The target is the DUF5069 domain-containing protein from Bacteria, and the binder is a 65-residue minibinder.

Target sequence: MDLTQSFPRSPKNKLSGLVMVPRMLDKARAYNANTLGEYIFPCPLDKIILEYMETDDEKIIRLVQKLGDKEIGLWIDKQCSNRSQIEKDRINNKILERKPDTQESLDYFTKIRDQIDPTHTDIVTWVDLLDLDENRIPPKTQQ
Starting binder sequence: MSLEDELREVGFDESDVKFLASSFEKGEISEEAINSFLADAEKKKNESDEEALKRQRRKFFRMMF

In silico complex, binder last:
Amino acid sequence: MDLTQSFPRSPKNKLSGLVMVPRMLDKARAYNANTLGEYIFPCPLDKIILEYMETDDEKIIRLVQKLGDKEIGLWIDKQCSNRSQIEKDRINNKILERKPDTQESLDYFTKIRDQIDPTHTDIVTWVDLLDLDENRIPPKTQQ
Amino acid sequence: MSLEDELREVGFDESDVKFLASSFEKGEISEEAINSFLADAEKKKNESDEEALKRQRRKFFRMMF
């Protein structure tokens, strides 16, 4: 995975019922290939999902060296075997609904959004802003 | 030199400085990551102020998420 030339998958994408996991695996692969570019592994969002799965970045780095997404999904299913999809959706919503909670973070968020497309005032969460930054949300002025 | 002063030298305004510094103080971003960010930003200090700042702002955003 070469993140100097491409974007990782959206933080909204799920593997084994958990958001962030496909994106985290893309970054872990880029870490192993020394092609992270401007991304880091683990980032703050990665740490939330790693803590939930009761694992760490070193484990993920080793898994992606040997396994594809399907096999890693099976490992996650076992790792989380005592957790229902309802419980997984609580952590999913915690990640997906994160938004600026101070004036300084709101100002920072707004500057980035307006730099990309100031007409997208509907974007209010960090993960939606990331999708805008990574060209997954079309310009609103063409709607 | 304090972290806030280093961020100001990159060109960040006060609300940026406060947000970026608070991310480190809260433990949301590691000392290694913030130091790497600052080192890269210092190498690119000779670019035009406004476009360089926009690029550094988006780079930090990608590090957080």

Everything said here about structure and binding is inferred by computation; none of it has been observed in an experiment.

If you tried F19W in the binder, what outcome for binding would you anticipate?

Essentially no change is predicted, so the starting design remains the best design so far and F19 stays. This residue sits on helix 2 of the binder, where F19 lies against the target's E104, S105, Y108 and W126. W19 touches the same four residues. Nearby, the binder's S15 loses its contact with the target's D107, with no visible cost in the ranking. A likely reason for the tie is that one large aromatic side chain replaces another, so the greasy character of the spot is kept.

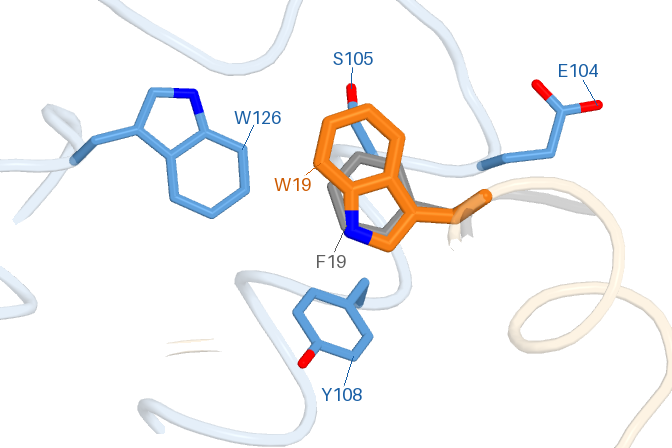
Close-up of F19W, with the old side chain in gray, the new one in orange and the target's E104, S105, Y108 and W126 in blue. The close-ups each come from a single predicted structure, whose polar contacts are dashed; the description keeps to bonds found in a majority of the models.

Following R62Y, how does the binder compare with the best design so far in its binding to the target?

It is predicted to bind worse, so R62 is kept. On helix 4 of the binder, R62 forms salt bridges with the target's E38 and D133 and lies against Y39. Y62 still touches E38 and Y39, adds L130 and makes a hydrogen bond to D133, but both salt bridges are gone. Elsewhere in the binder, R58 loses its contact with the target's I116, and F61 loses its contact with D133. The probable cause is charge: tyrosine is neutral, and it faces two acidic target residues that arginine can pair with.

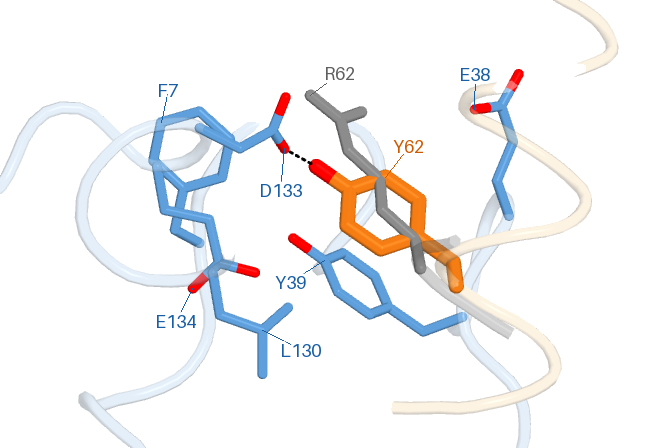
Close-up of R62Y, with the target's F7, E38, Y39, L130, D133 and E134.

Can I order R62K without worrying about losing binding?

No, binding likely drops, and by a large margin in the prediction; R62 stays. This candidate changes the same helix 4 position, but keeps the positive charge. R62 bridges the target's E38 and D133 and touches Y39, whereas the model gives no trustworthy placement for K62, so its contacts cannot be read. The contacts therefore don't explain the result. What can be inferred is that a positive charge alone does not make up for losing arginine here, perhaps because lysine has a single charged amine where arginine has a broader charged group.

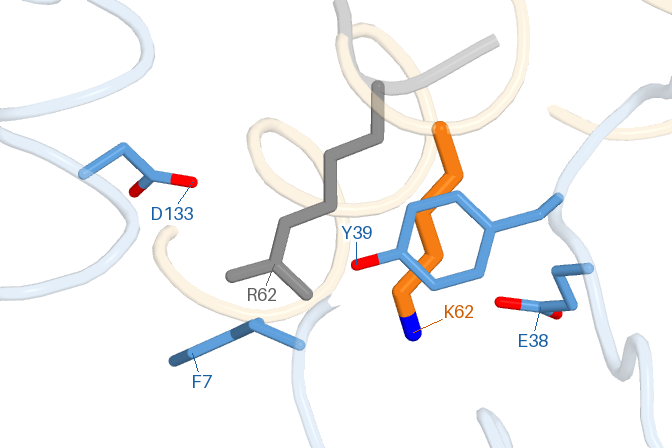
Close-up of R62K, with the target's F7, E38, Y39 and D133.

Please excuse the basic question, but what does F19E do to affinity for the target?

It is predicted to reduce it, and F19 remains in the best design so far. This is the helix 2 position where tryptophan makes no real difference. F19 touches the target's E104, S105, Y108 and W126; E19 touches only S105 and Y108, with a hydrogen bond to S105. The binder's K18 also loses its salt bridge with the target's E104. Two backbone hydrogen bonds appear, from the binder's K54 to the target's Q115 and from F65 to K27, but they don't rescue the ranking. The likely problem is a negative charge placed where a greasy ring had been, close to the acidic E104.

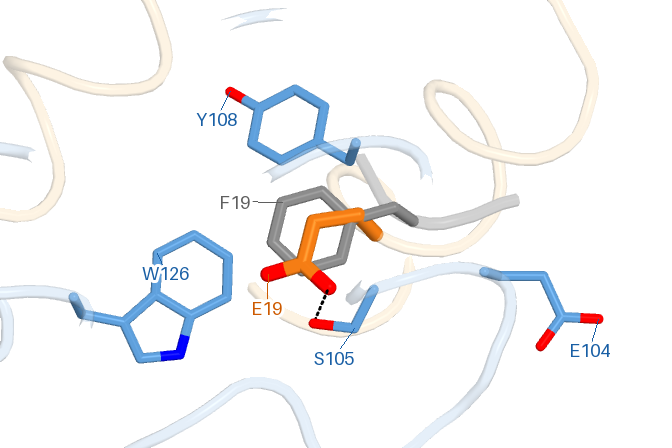
Close-up of F19E, with the target's E104, S105, Y108 and W126.

If you tried M63T in the binder, what outcome for binding would you anticipate?

A marked decline is predicted, so M63 is retained. The residue is near the end of helix 4, and its long side chain rests against the target's I40. With threonine, the model cannot place the side chain reliably, so there are no new contacts to compare. A cautious inference is that T63, being shorter and more polar, offers less greasy surface to I40, though one lost contact hardly accounts for so large a drop.

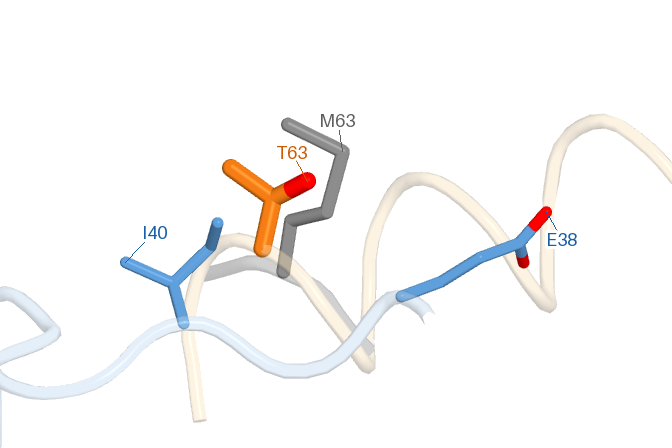
Close-up of M63T, with the target's E38 and I40.

Following E28D, how does the binder compare with the best design so far in its binding to the target?

It is predicted to bind comparably, and E28 stays in place. This position is in a loop of the binder, at the edge of the contact area, where E28 only grazes the target's P44. D28 settles more firmly against the same proline. Both side chains are acidic and differ by little in length, which probably explains why the prediction hardly moves.

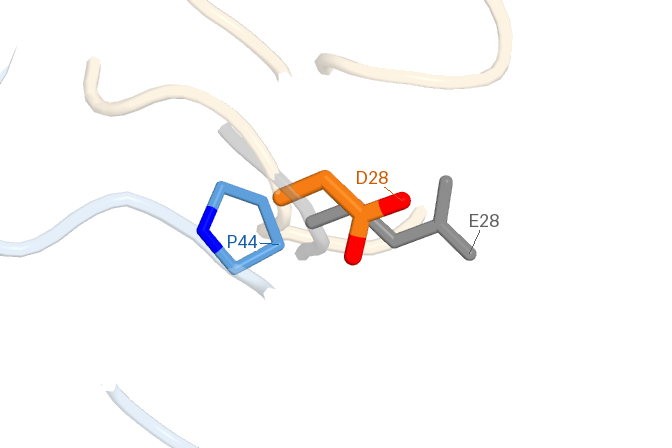
Close-up of E28D, with the target's P44.

Can I order S15Q, K18Q and E28R together without worrying about losing binding?

No, binding likely drops, and none of the three mutations is kept. On helix 2, S15 touches the target's D107 and hydrogen-bonds to K111; Q15 hydrogen-bonds to D107 instead. K18, also on helix 2, has a salt bridge with the target's E104, and Q18 keeps the contact without the charge pairing. In the loop, R28 gains contact with the target's P44 but comes near R98, another positive charge. Around them, the binder's D16 touches the target's Y108 and K111, and A33 reaches I40, while F61 loses Y108 and M64 loses P44. Weaker charge pairing may contribute, but with three mutations made at once, the blame cannot be assigned to any one.

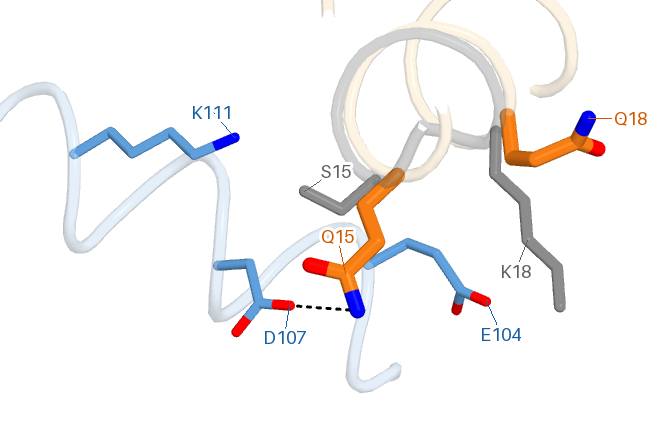
Close-up of S15Q and K18Q, with the target's E104, D107 and K111.

Please excuse the basic question, but what does R57M do to affinity for the target?

It is predicted to leave it alone, so R57 carries on. In the middle of helix 4, R57 lies against the target's Y108, K111 and I112, and its backbone hydrogen-bonds to Y108. M57 keeps all of this. It also removes a positive charge that sits near the target's K111. Small shifts follow nearby: the binder's S15 trades its hydrogen bond to K111 for one to D107, D16 touches K111, and M64 loses P44. The tie fits a position where the long, carbon-rich part of the side chain matters more than its charge.

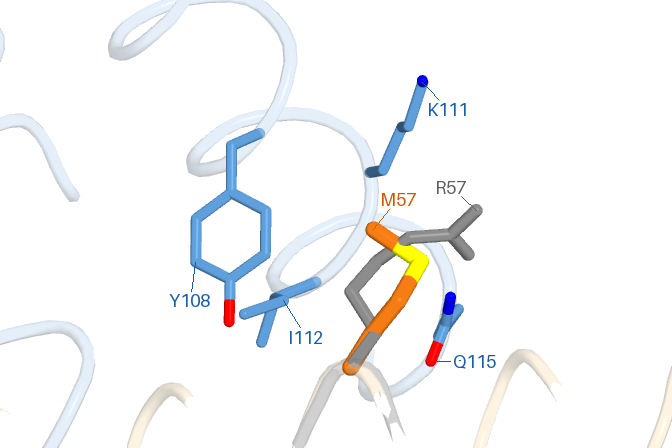
Close-up of R57M, with the target's Y108, K111, I112 and Q115.

If you tried F65M in the binder, what outcome for binding would you anticipate?

An improvement is predicted, and M65 enters the best design so far. This is the binder's last residue, in the loop after helix 4. F65 touches the target's L45, W126 and L130, and its backbone hydrogen-bonds to R23. M65 keeps all of these and adds V127. Some contacts elsewhere disappear: the binder's R57 with the target's I112, F61 with Y108, and M63 with I40. A flexible, greasy methionine may suit this greasy patch a little better than a rigid ring, although the contact changes are mixed and don't settle the matter.

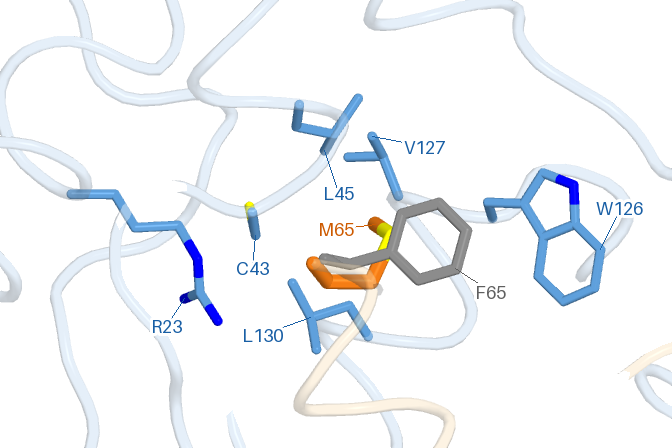
Close-up of F65M, with the target's R23, C43, L45, W126, V127 and L130.

Following F61Q, how does the binder compare with the best design so far in its binding to the target?

It is predicted to bind far worse, and F61 is kept for now alongside M65. F61 is on helix 4, against the target's I112, W126, L129, L130 and D133. For Q61 the model offers no dependable placement, so its contacts are unknown. The simplest inference is that a polar amide is a poor match for surroundings made mostly of greasy target residues.

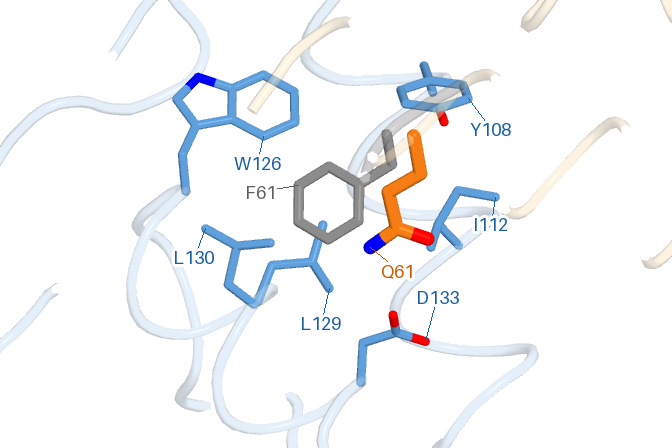
Close-up of F61Q, with the target's Y108, I112, W126, L129, L130 and D133.

Can I order Q56S, F61L and M64L together without worrying about losing binding?

Yes, binding should improve, and all three mutations join M65 in the best design so far. All sit on helix 4. At 56, both glutamine and serine only graze the target's Y108. L61 touches the same five target residues as F61: I112, W126, L129, L130 and D133. M64 rests against the target's P44, while L64 makes only light contact with C43, P44 and L45. The binder's R57 regains the target's I112, and M63 regains I40. L61 stays greasy, which plausibly preserves that contact, but the gain belongs to the set and cannot be credited to one member.

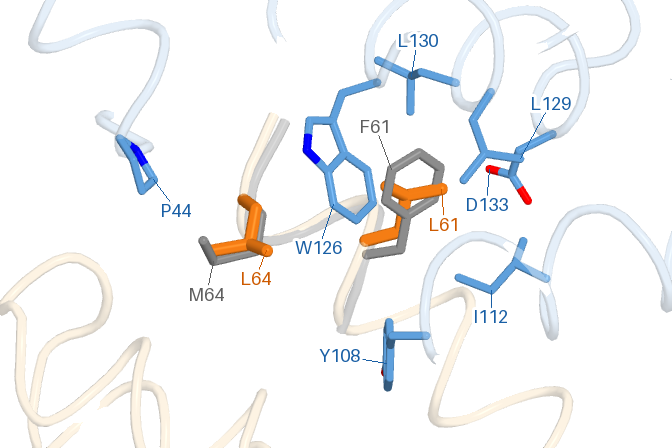
Close-up of F61L and M64L, with the target's P44, Y108, I112, W126, L129, L130 and D133.

Please excuse the basic question, but what does F60L do to affinity for the target?

It is predicted to reduce it sharply, so F60 stays. This helix 4 residue lies against the target's Y108, which L60 only just reaches. The binder's D16 and L20 also lose their contacts with Y108, and the backbone of M65 loses its hydrogen bond to the target's R23. In return, the binder's G27 and L61 gain backbone hydrogen bonds, to the target's K47 and Y108 respectively. Leucine is greasy too, so the likely loss is the size and aromatic character of phenylalanine beside Y108.

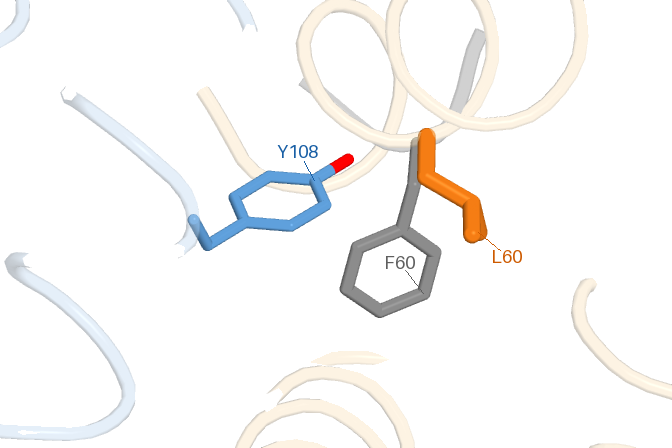
Close-up of F60L, with the target's Y108.

If you tried D13T in the binder, what outcome for binding would you anticipate?

A steep decline is predicted, and D13 is retained. It sits in the loop just before helix 2 and forms a salt bridge with the target's K111. T13 cannot be placed with any certainty by the model, so no replacement contact can be described. Threonine carries no charge and cannot form that salt bridge, which is a reasonable, if partial, explanation.

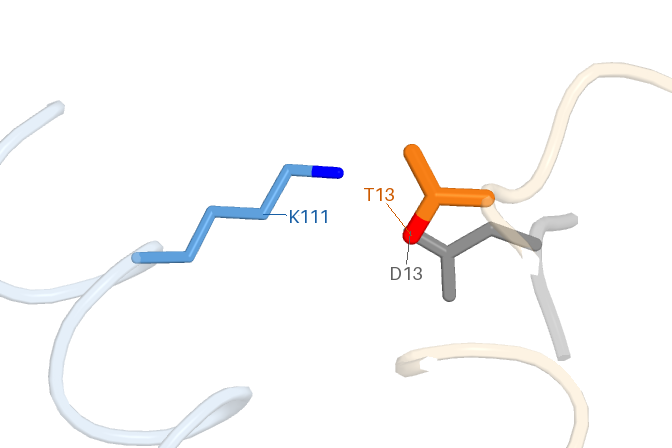
Close-up of D13T, with the target's K111.

Following A33N, how does the binder compare with the best design so far in its binding to the target?

It is predicted to bind far better, so N33 is carried forward. On helix 3, A33 only brushes the target's I40, while N33 makes fuller contact with it. The binder's I29, in the loop before that helix, also gains contact with the target's P44. Asparagine is larger than alanine and can probably reach further, but these two modest gains don't fully explain so large a predicted improvement.

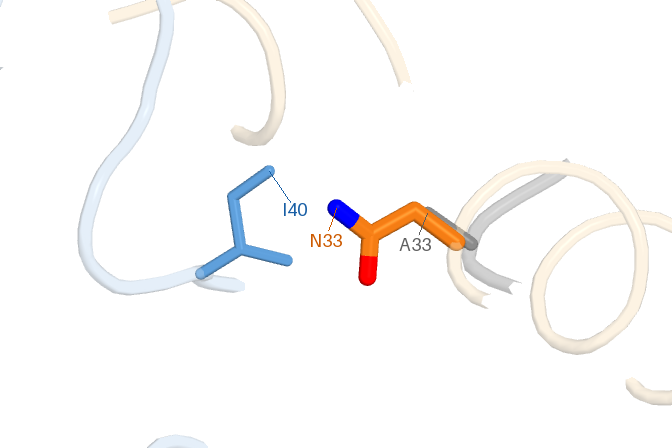
Close-up of A33N, with the target's I40.

Can I order L20I without worrying about losing binding?

Yes, binding should hold steady, though with no gain L20 is left as it is. On helix 2, L20 rests against the target's Y108, and I20 does the same. The binder's K18 loses its salt bridge with the target's E104, yet the ranking hardly moves. Leucine and isoleucine are equally greasy and the same size, which likely accounts for the tie.

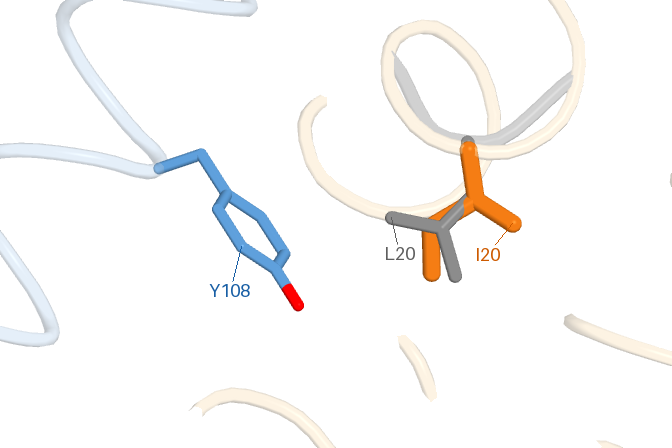
Close-up of L20I, with the target's Y108.

Please excuse the basic question, but what does D16S do to affinity for the target?

It is predicted to reduce it severely, and D16 stays. On helix 2, D16 touches the target's Y108 and forms a salt bridge with K111. S16 loses that salt bridge and only skims Y108. The binder's D13 loses its own salt bridge with K111 as well, and S15 exchanges its contacts with the target's E104 and K111 for a hydrogen bond to D107. The probable reason is the missing negative charge opposite K111.

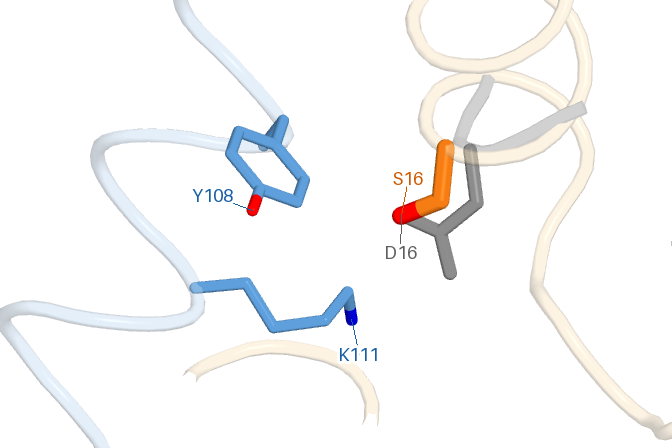
Close-up of D16S, with the target's Y108 and K111.

Which design comes out on top? It is the one carrying F65M, Q56S, F61L, M64L and A33N, and it is predicted to bind far better than the starting design.

Final binder sequence: MSLEDELREVGFDESDVKFLASSFEKGEISEENINSFLADAEKKKNESDEEALKRSRRKFLRMLM

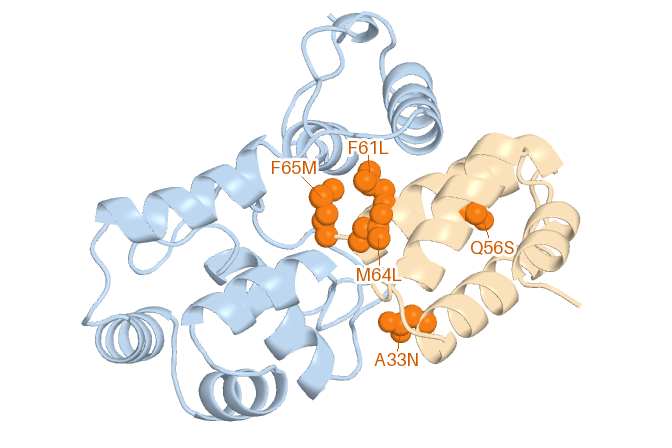
The whole final complex, with the target in pale blue, the binder in pale orange and the side chains that differ from the start as orange spheres.

What, then, does this target want from a binder? The predictions favor acidic side chains facing the target's K111: D13 and D16 both pair with it, and replacing either with a small neutral residue is costly. They favor arginine at 62, between the target's E38 and D133, where neither tyrosine nor lysine is an adequate stand-in.

They also favor greasy side chains around the target's Y108, I112, W126, L129 and L130. Position 19 accepts either aromatic tried but not glutamate. Position 60 wants phenylalanine rather than leucine. Position 61 does badly with glutamine, while leucine appears there only within a successful set, so its own share is unknown. Position 65 favors methionine over phenylalanine, and position 20 takes leucine or isoleucine equally. Near the target's I40, methionine at 63 is preferred to threonine, and asparagine at 33 to alanine.

Other positions are more forgiving. R57 can become methionine, and E28 can become aspartate, with little predicted effect. The case for keeping S15 and K18 is weaker, because they were changed only together with E28R. What to avoid is clearer: polar or acidic replacements in the greasy patch, and the loss of negative charge opposite K111.